# Fitting a nanobody to a BON domain-containing protein

Arginine and lysine are awkward neighbors for a binder: their charged tips need water or a polar partner, while their long stems can pack like hydrocarbons. This site, on a BON domain-containing protein from Armatimonadota, sets such residues on a helix beside loops with exposed backbone and nonpolar side chains.

Target sequence: MVDQKDVRGLRTARTEMSKRGIDIARSDLQLRHGVLMVRGVIVPMPGSNISDVKIEMDHIARLLRQKPEIREVILDCKYQ

Starting nanobody: EVQLVESGGGLVQAGGSLRLSCVASGITDGLFYMAWYRQPPGNERDWVATILGGNIYYADSVKGRFTVSRDNAKNTLYLQMNSLEPEDTATYYCWDQLRIIWGQGTLVTVSS

Here is the predicted structure of the unmutated complex.
């Protein structure tokens, strides 16, 4: 059975990353019991105007920790 | 379940035009974080255009020739391709970032 709170949290995470111009195609996002694990490769979406994707992802992580479905965010990813 | 199906590809002479469609089924909240990519024969998948909310961005190689539009009521993303060149020959894919899905692709062949 899929935990619906985790499903909503993953959608929230993808939405916030997408709003900020993060390309998540090569990323690996897993959310379990409120802990979001971000692995894989994080890059700016082509055409976006991000100067430092790590700084932007750190901002996104702080915002995500404030959401009801996400209590912790672990960034274990590579930036390009 | 969400699916993306591209269509509108075919054989066209250089200088011609085609319009590609990407129909998304199972979507209720619109097509806001999407992209077009293409894969030339024997090559890697290349970026063509990105839709990021209200903004649309194009690769330099297609800027001024290709136009992206969307019809959220029909869950359809369009790629209008004008002034086609043989170098535009590729399988064209649409990508939905929110749902992490690719379409099956539609082949465009531009002959000289």
């Amino acid at each position: 059975m899929v935990d619906q709170k985790d499903v909503r949290g993953l959608r929230t995470a993808r939405t916030e990353m997408s709003k900020r111009g993060i390309d998540i195609a090569r990323s690996d996002l897993q959310l379990r019991h409120g802990v979001l694990m971000v692995r894989g490769v994080i890059v700016p979406m082509p055409g976006s105007n991000i100067s430092d994707v790590k700084i932007e992802m750190d901002h996104i992580a702080r915002l995500l920790r404030q959401k009801p479905e996400i209590r912790e965010v672990i960034l274990d990813c590579k930036y390009q | 379940e969400v699916q993306l199906v591209e269509s509108g590809g075919g054989l066209v002479q250089a200088g011609g035009s085609l319009r590609l469609s990407c129909v998304a089924s199972g979507i209720t909240d619109g097509l806001f974080y999407m992209a077009w990519y293409r894969q030339p024969p024997g090559n890697e998948r290349d970026w063509v255009a990105t839709i990021l909310g209200g903004n649309i961005y194009y690769a330099d190689s297609v800027k001024g020739r290709f136009t992206v539009s969307r019809d959220n009521a029909k869950n359809t993303l369009y790629l209008q391709m004008n002034s086609l060149e043989p170098e535009d020959t590729a399988t064209y894919y649409c990508w939905d970032q929110l749902r992490i899905i690719w379409g099956q692709g539609t082949l465009v062949t531009v002959s000289s």

All structures and outcomes here are computed predictions, and none comes from an assay. Numbering is sequential along each chain, without an antibody scheme. Mutated residues belong to the nanobody, and the residues they touch belong to the target. Each candidate is compared with its parent, the best design so far.

## CDR3 and its neighbors across helix and loop

Nanobody Trp95 packs on target Ala25. Gln97 hydrogen-bonds to Ser18 and the backbone of Ile22 and Ile24, and touches Asp23, Ile24 and Met45. What happens with Trp95Leu and Gln97Leu?

Prediction: The candidate ranks worse, with no reliable pose. Leucine's side chain cannot make glutamine's hydrogen bonds, though losing the large ring may also matter.

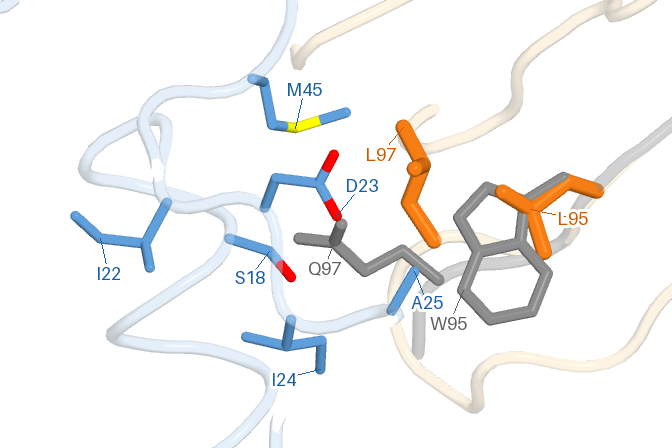
Gln97Leu and Trp95Leu overlaid on the parent's pose near target Ser18, Ile22, Ile24 and Ala25, with old side chains gray, new ones orange and target residues blue. Dashes in these pictures mark polar contacts in a single prediction; the description keeps to bonds found in a majority of the models.

Tyr57 rests on target Gly47, and Ile100 on Arg14 and Ile24. How do Tyr57Phe and Ile100Asp fare?

Prediction: Binding is predicted to be far weaker, and the placement is uncertain. A carboxylate beside nonpolar Ile24 may be costly, but the lost hydroxyl cannot be excluded.

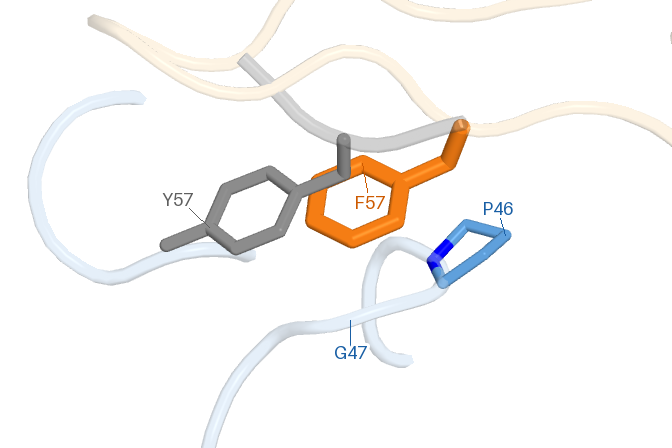
Tyr57Phe beside target Pro46 and Gly47.

What about Tyr57Ala with Gln97Glu, changing the ring on Gly47 and the amide bonded to Ser18 and the loop backbone?

Prediction: It ranks far worse, without a dependable pose. Glutamate cannot donate hydrogen bonds and would sit near target Asp23, while alanine offers little packing. Either could be responsible.

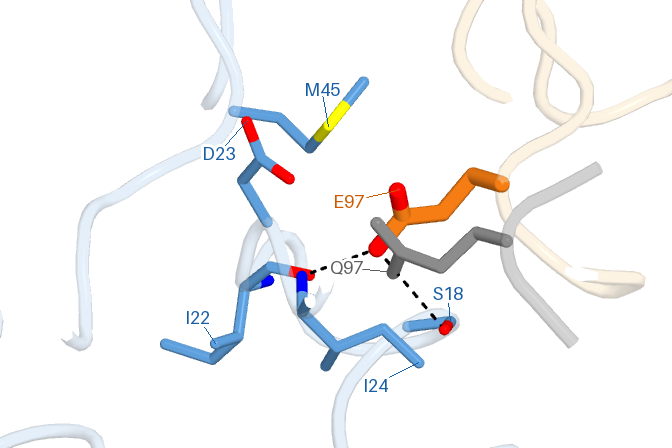
Gln97Glu near target Ser18, Ile22, Asp23 and Ile24.

Asp29 forms a salt bridge with target Arg11, Leu98 packs on Arg14 and Thr15, and Arg99 lies near Arg11's like charge. What follows from Asp29Glu, Leu98Phe and Arg99Pro?

Prediction: Predicted binding is greatly reduced, and no clear complex emerges. Proline removes the repulsion but may distort CDR3, and the larger residues may fit poorly.

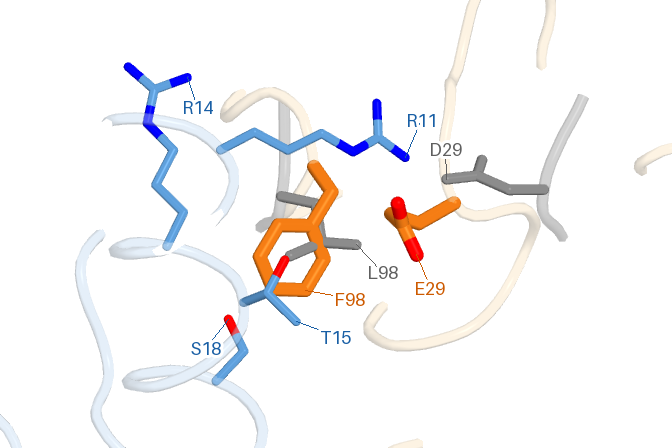
Leu98Phe and Asp29Glu overlaid on the parent's pose by target Arg11, Arg14 and Thr15.

## CDR2 and the surface around target Met45

Thr50 touches target Met45 and hydrogen-bonds to Pro46's backbone, while Leu52 lies against Gly21 and Met45. How does the site take Thr50Arg and Leu52Met?

Prediction: The pair ranks far worse and has no trustworthy pose. A long, charged arginine plausibly suits this nonpolar patch poorly, although its effect is not isolated.

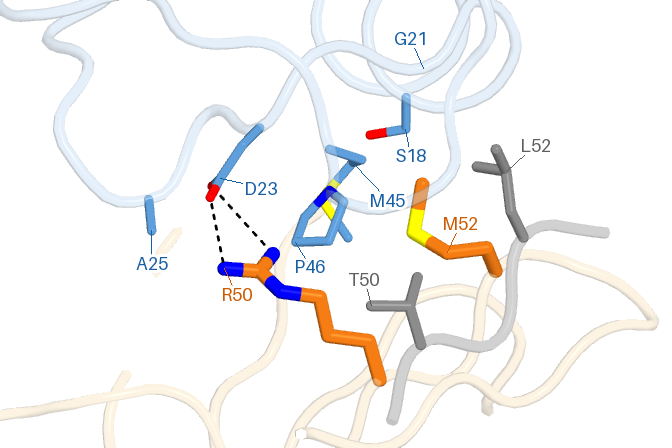
Leu52Met and Thr50Arg near target Gly21, Met45 and Pro46.

Tyr33 packs on target Ser18 and Lys19, Leu52 on Gly21 and Met45, and Ile100 on Arg14 and Ile24. What do Tyr33Ile, Leu52Asp and Ile100Ser do?

Prediction: They are expected to reduce affinity sharply, and the pose is unresolved. Packing changes across the site, so no single cause stands out.

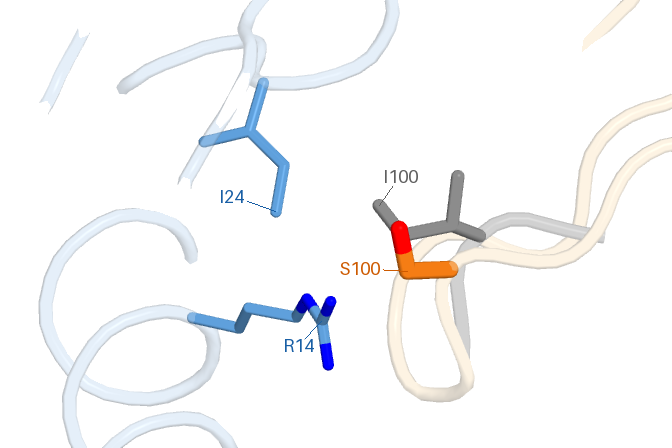
Ile100Ser beside target Arg14 and Ile24.

Take Leu52 by Gly21 and Met45, Leu98 by Arg14 and Thr15, and Arg99 by Arg11. What comes of Leu52Gln, Leu98Asp and Arg99Asn?

Prediction: The candidate ranks far worse, with no settled placement. Making the helix-facing end of CDR3 more negative looks sensible beside arginines, but charge alone evidently does not suffice.

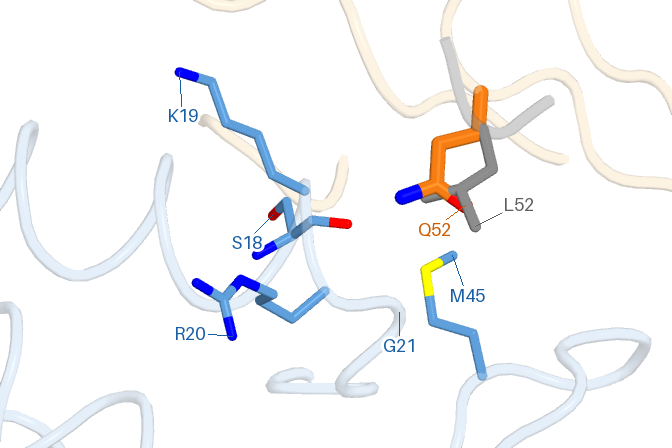
Leu52Gln overlaid on the parent's pose near target Lys19, Gly21 and Met45.

Thr50 bonds to Pro46's backbone, and Gln97 to Ser18 and the backbone of Ile22 and Ile24. Where do Thr50Gly and Gln97Leu lead?

Prediction: Predicted binding falls steeply, without a credible pose. Both mutations remove hydrogen-bonding groups. Every replacement of Gln97 has accompanied a loss, though always with another mutation.

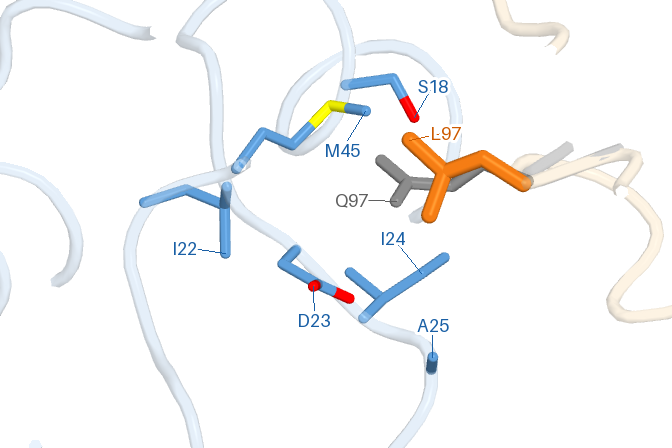
Gln97Leu overlaid on the parent's pose by target Ser18, Ile22 and Ile24.

Return to Leu52 on Gly21 and Met45, Arg99 near Arg11, and Ile100 on Arg14 and Ile24. How do Leu52Gln, Arg99Asn and Ile100Met fare?

Prediction: Predicted binding is improved, and this candidate becomes the parent. Asn99 hydrogen-bonds to Arg11, Gln52 touches Met45, and Met100 keeps isoleucine's partners. Nanobody Tyr37, Trp95 and Trp102 gain contacts with target Asp23, Ile24 and Ala25, respectively, while Thr50 loses its contacts and Trp47 leaves Gly47. Relief of repulsion probably contributes. Leu52Gln and Arg99Asn also appeared with Leu98Asp, so that earlier loss casts suspicion on the aspartate.

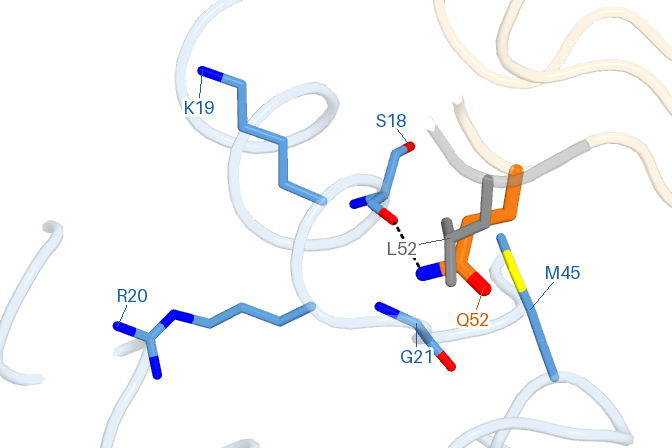
Leu52Gln near target Lys19, Gly21 and Met45.

## CDR1 and CDR3 along the helix

Tyr33 packs on target Ser18 and Lys19. Leu98 touches Arg14 and Thr15, with its backbone bonded to Arg14, and Met100 touches Arg14 and Ile24. What happens with Tyr33Arg, Leu98Ile and Met100Leu?

Prediction: The combination ranks far worse and cannot be placed reliably. Arginine near target Lys19 may be repelled, though the other changes could disturb packing.

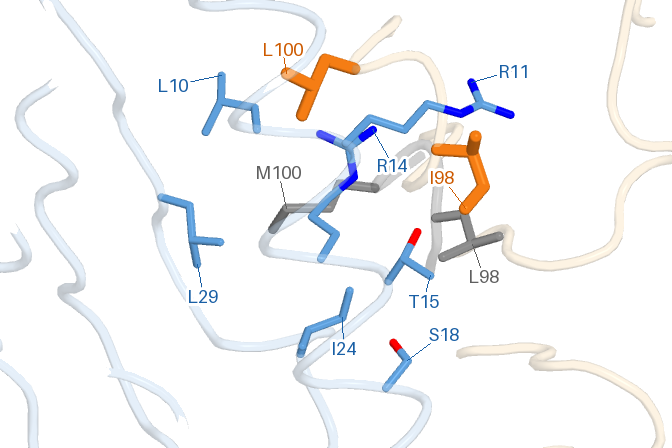
Leu98Ile and Met100Leu by target Arg14, Thr15 and Ile24.

Tyr33 lies on Ser18 and Lys19, Tyr57 lies on Gly47, and Asn99 bonds to Arg11. What about Tyr33Thr, Tyr57Ser and Asn99Val?

Prediction: The candidate is predicted to bind far more weakly, with an uncertain pose. Losing both rings and the amide could each contribute.

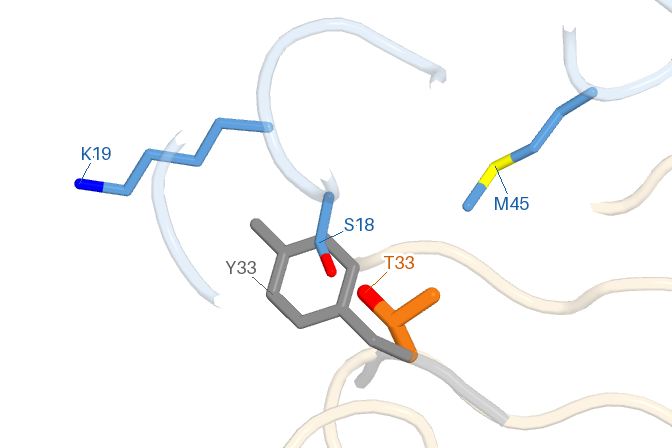
Tyr33Thr overlaid on the parent's pose near target Ser18, Lys19 and Met45.

Met100 packs on target Arg14 and Ile24. What does Met100Gly do alone?

Prediction: It ranks better and is carried forward. Gly100 only grazes Arg14, and nanobody Tyr33 leaves Lys19. The contacts do not explain the gain; glycine may let CDR3 bend more comfortably. The earlier losses involving position 100 therefore need not reflect missing bulk.

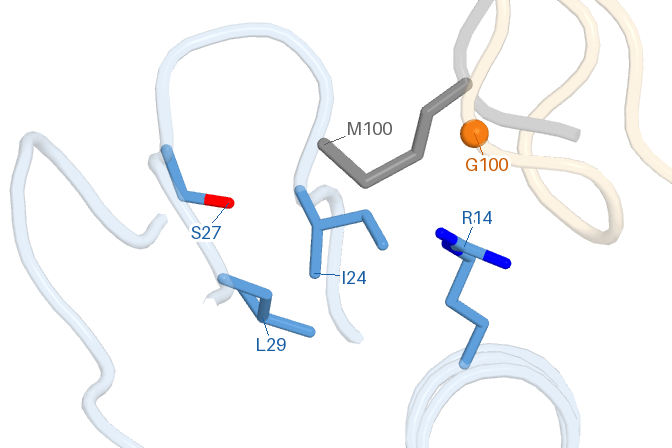
Met100Gly near target Arg14 and Ile24.

Leu98 now packs on target Thr15, with its backbone bonded to Arg11. How does Leu98Ala fare?

Prediction: Predicted binding is reduced, so leucine stays. Alanine just brushes Arg11, Arg14, Thr15 and Ser18, apparently giving up packing with nothing to replace it.

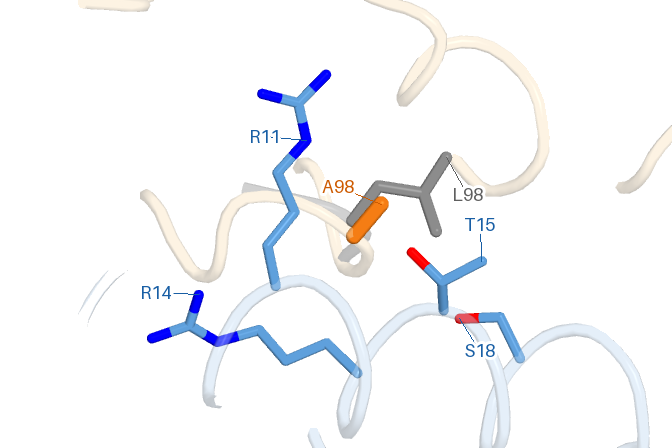
Leu98Ala facing target Arg11, Arg14, Thr15 and Ser18.

Tyr33 now touches target Ser18 and Met45, while Leu98 still meets Arg11 and Thr15. What follows from Tyr33Phe and Leu98Asn?

Prediction: The pair is expected to enhance affinity greatly and becomes the parent. Phe33 packs on Ser18, Ile22, Asp23 and Met45, and Asn98 hydrogen-bonds to Ser18. Nanobody Phe32 gains Ser18 and Lys19, and Trp47 gains Met45, which Gln52 leaves. Dropping the hydroxyl may let the ring settle while the amide satisfies the serine, but the credit cannot be divided.

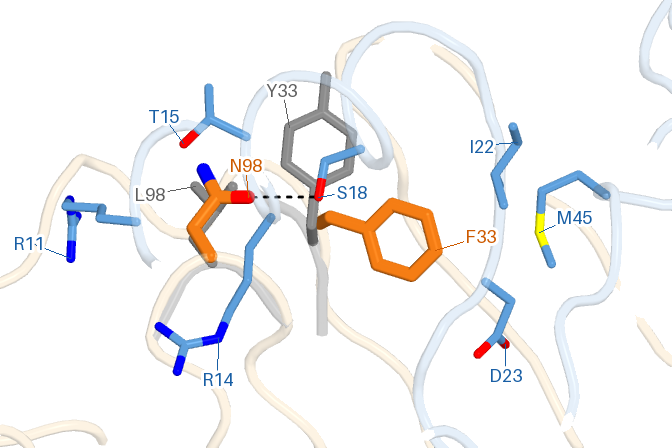
Tyr33Phe and Leu98Asn around target Ser18, Ile22, Asp23 and Met45.

## Rings and amides on both sides of the site

Trp95 packs on target Ile24 and Ala25, Asn98 bonds to Ser18, and Asn99 bonds to Arg11. What comes of Trp95Val, Asn98Trp and Asn99Lys?

Prediction: The candidate ranks far worse, with no convincing pose. Reduced packing, crowding at the helix and renewed positive charge are all possible causes.

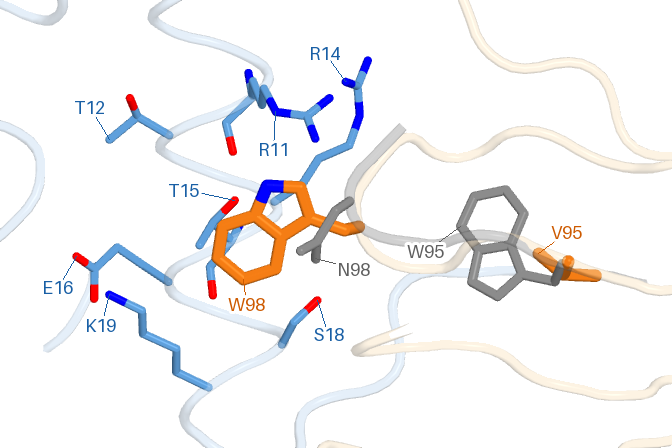
Asn98Trp and Trp95Val overlaid on the parent's pose, with target Arg11, Arg14, Thr15 and Ser18.

Tyr57 now lies on target Met45 and Pro46. How does Tyr57Ile fare?

Prediction: It is predicted to bind more weakly. Isoleucine keeps both partners, but nanobody Trp47 loses Met45, and Gln52 trades its Lys19 backbone bond and Gly21 contact for Met45. Tyrosine may help position its neighbors.

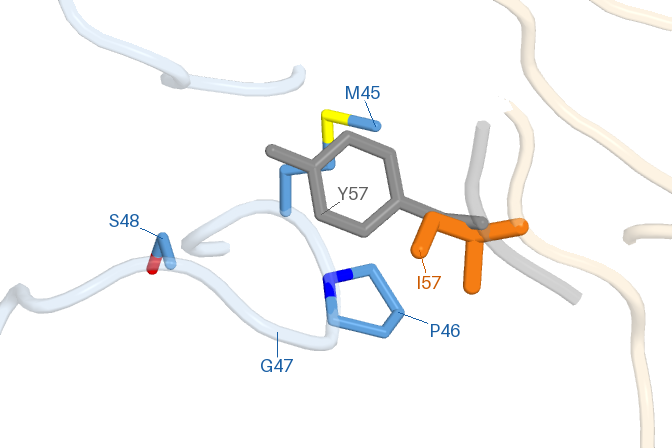
Tyr57Ile by target Met45, Pro46 and Gly47.

Asn98 hydrogen-bonds to target Ser18. What does the similarly shaped Asn98Asp do?

Prediction: Predicted binding is greatly reduced. Aspartate makes only glancing contact with Arg11, Arg14 and Ser18. Nanobody Phe32 loses Ser18 and Lys19, and Phe33 loses Ile22. The carboxylate probably pays for shedding water without gaining a salt bridge, consistent with the earlier Leu98Asp candidate.

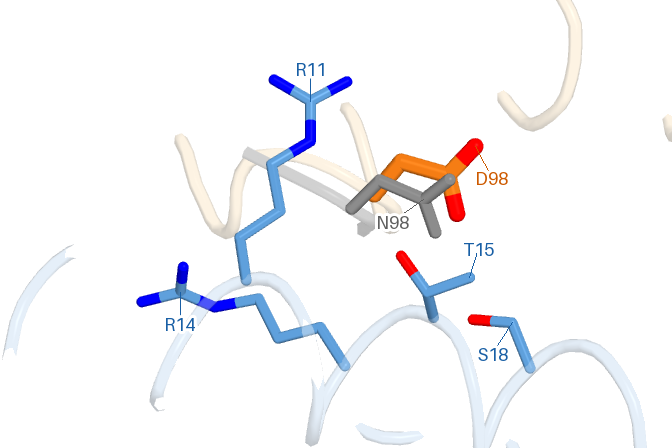
Asn98Asp facing target Arg11, Arg14 and Ser18.

Phe33 packs on target Ser18, Ile22, Asp23 and Met45. What happens with Phe33Trp?

Prediction: It ranks far worse. Tryptophan trades Asp23 for Gly21, and nanobody Asn98 gains a backbone bond to Arg14, but Phe32 loses Ser18 and Lys19 while Trp47 loses Met45. The larger ring seems to displace its neighbors.

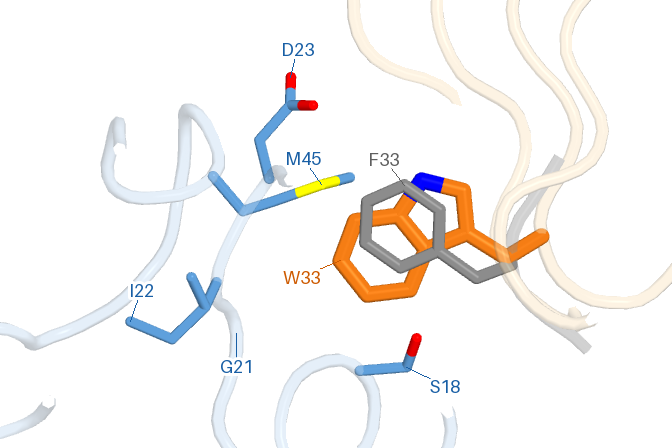
Phe33Trp among target Ser18, Gly21, Ile22 and Met45.

Asn99 hydrogen-bonds to target Arg11. What does Asn99Arg do?

Prediction: It is expected to reduce affinity markedly. Like charges meet again, and nanobody Phe32 loses Ser18 and Lys19 while Phe33 loses Ile22. This lone reversal supports the inference that Arg99Asn helped earlier.

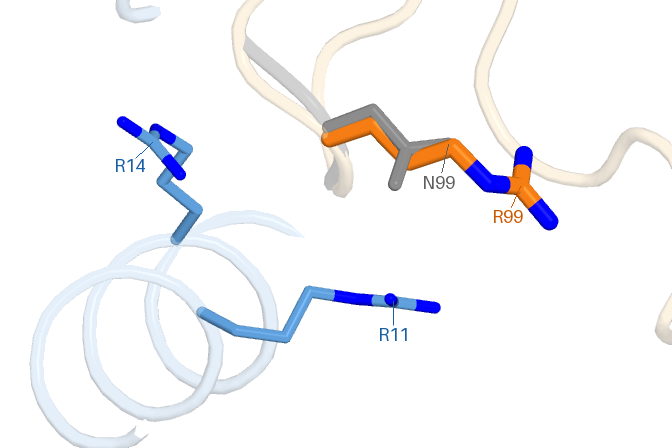
Asn99Arg beside target Arg11 and Arg14.

## What the target asks of a binder

The best design carries Tyr33Phe, Leu52Gln, Leu98Asn, Arg99Asn and Ile100Gly. It ranks far better than the start, and its interface is predicted with confidence.

Final nanobody: EVQLVESGGGLVQAGGSLRLSCVASGITDGLFFMAWYRQPPGNERDWVATIQGGNIYYADSVKGRFTVSRDNAKNTLYLQMNSLEPEDTATYYCWDQNNGIWGQGTLVTVSS

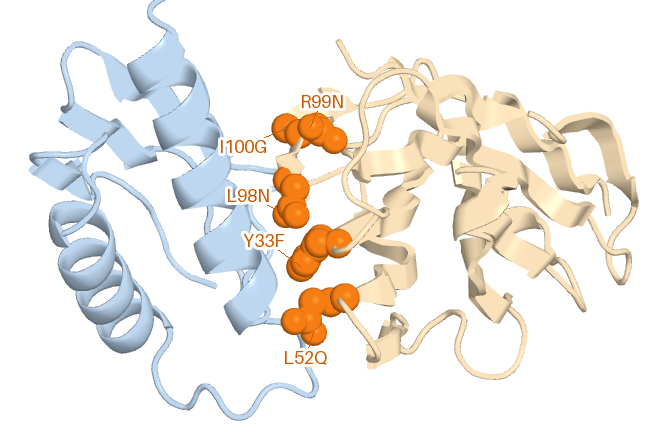
The final complex, with the target pale blue, the nanobody pale orange and side chains that differ from the start as orange spheres.

At the helix and adjoining loop, the predictions favor neutral amides. Nanobody Asn99 bonds to target Arg11, Asn98 to Ser18, Gln97 to Ser18 and the Ile22 and Ile24 backbone, and Gln52 to the Ser18 and Lys19 backbone. Support is most direct for the asparagines, since the glutamines were never changed alone.

Aromatic rings supply much of the modelled packing: nanobody Phe32 on target Ser18 and Lys19, Phe33 between Ser18 and Met45, Trp47 and Tyr57 on Met45 and Pro46, and Trp95 and Trp102 on Ala25. Nanobody Tyr37 hydrogen-bonds to target Asp23, while nanobody Asp29 and Asp46 form salt bridges with target Arg11 and Arg26. At position 100, glycine is favored over methionine.

The predictions argue against positive charge at nanobody position 99, aspartate or alanine at 98, tryptophan at 33 and isoleucine in place of Tyr57. Despite the target's basic helix, they favor well-placed hydrogen bonds and closely fitted rings over simply adding negative charge.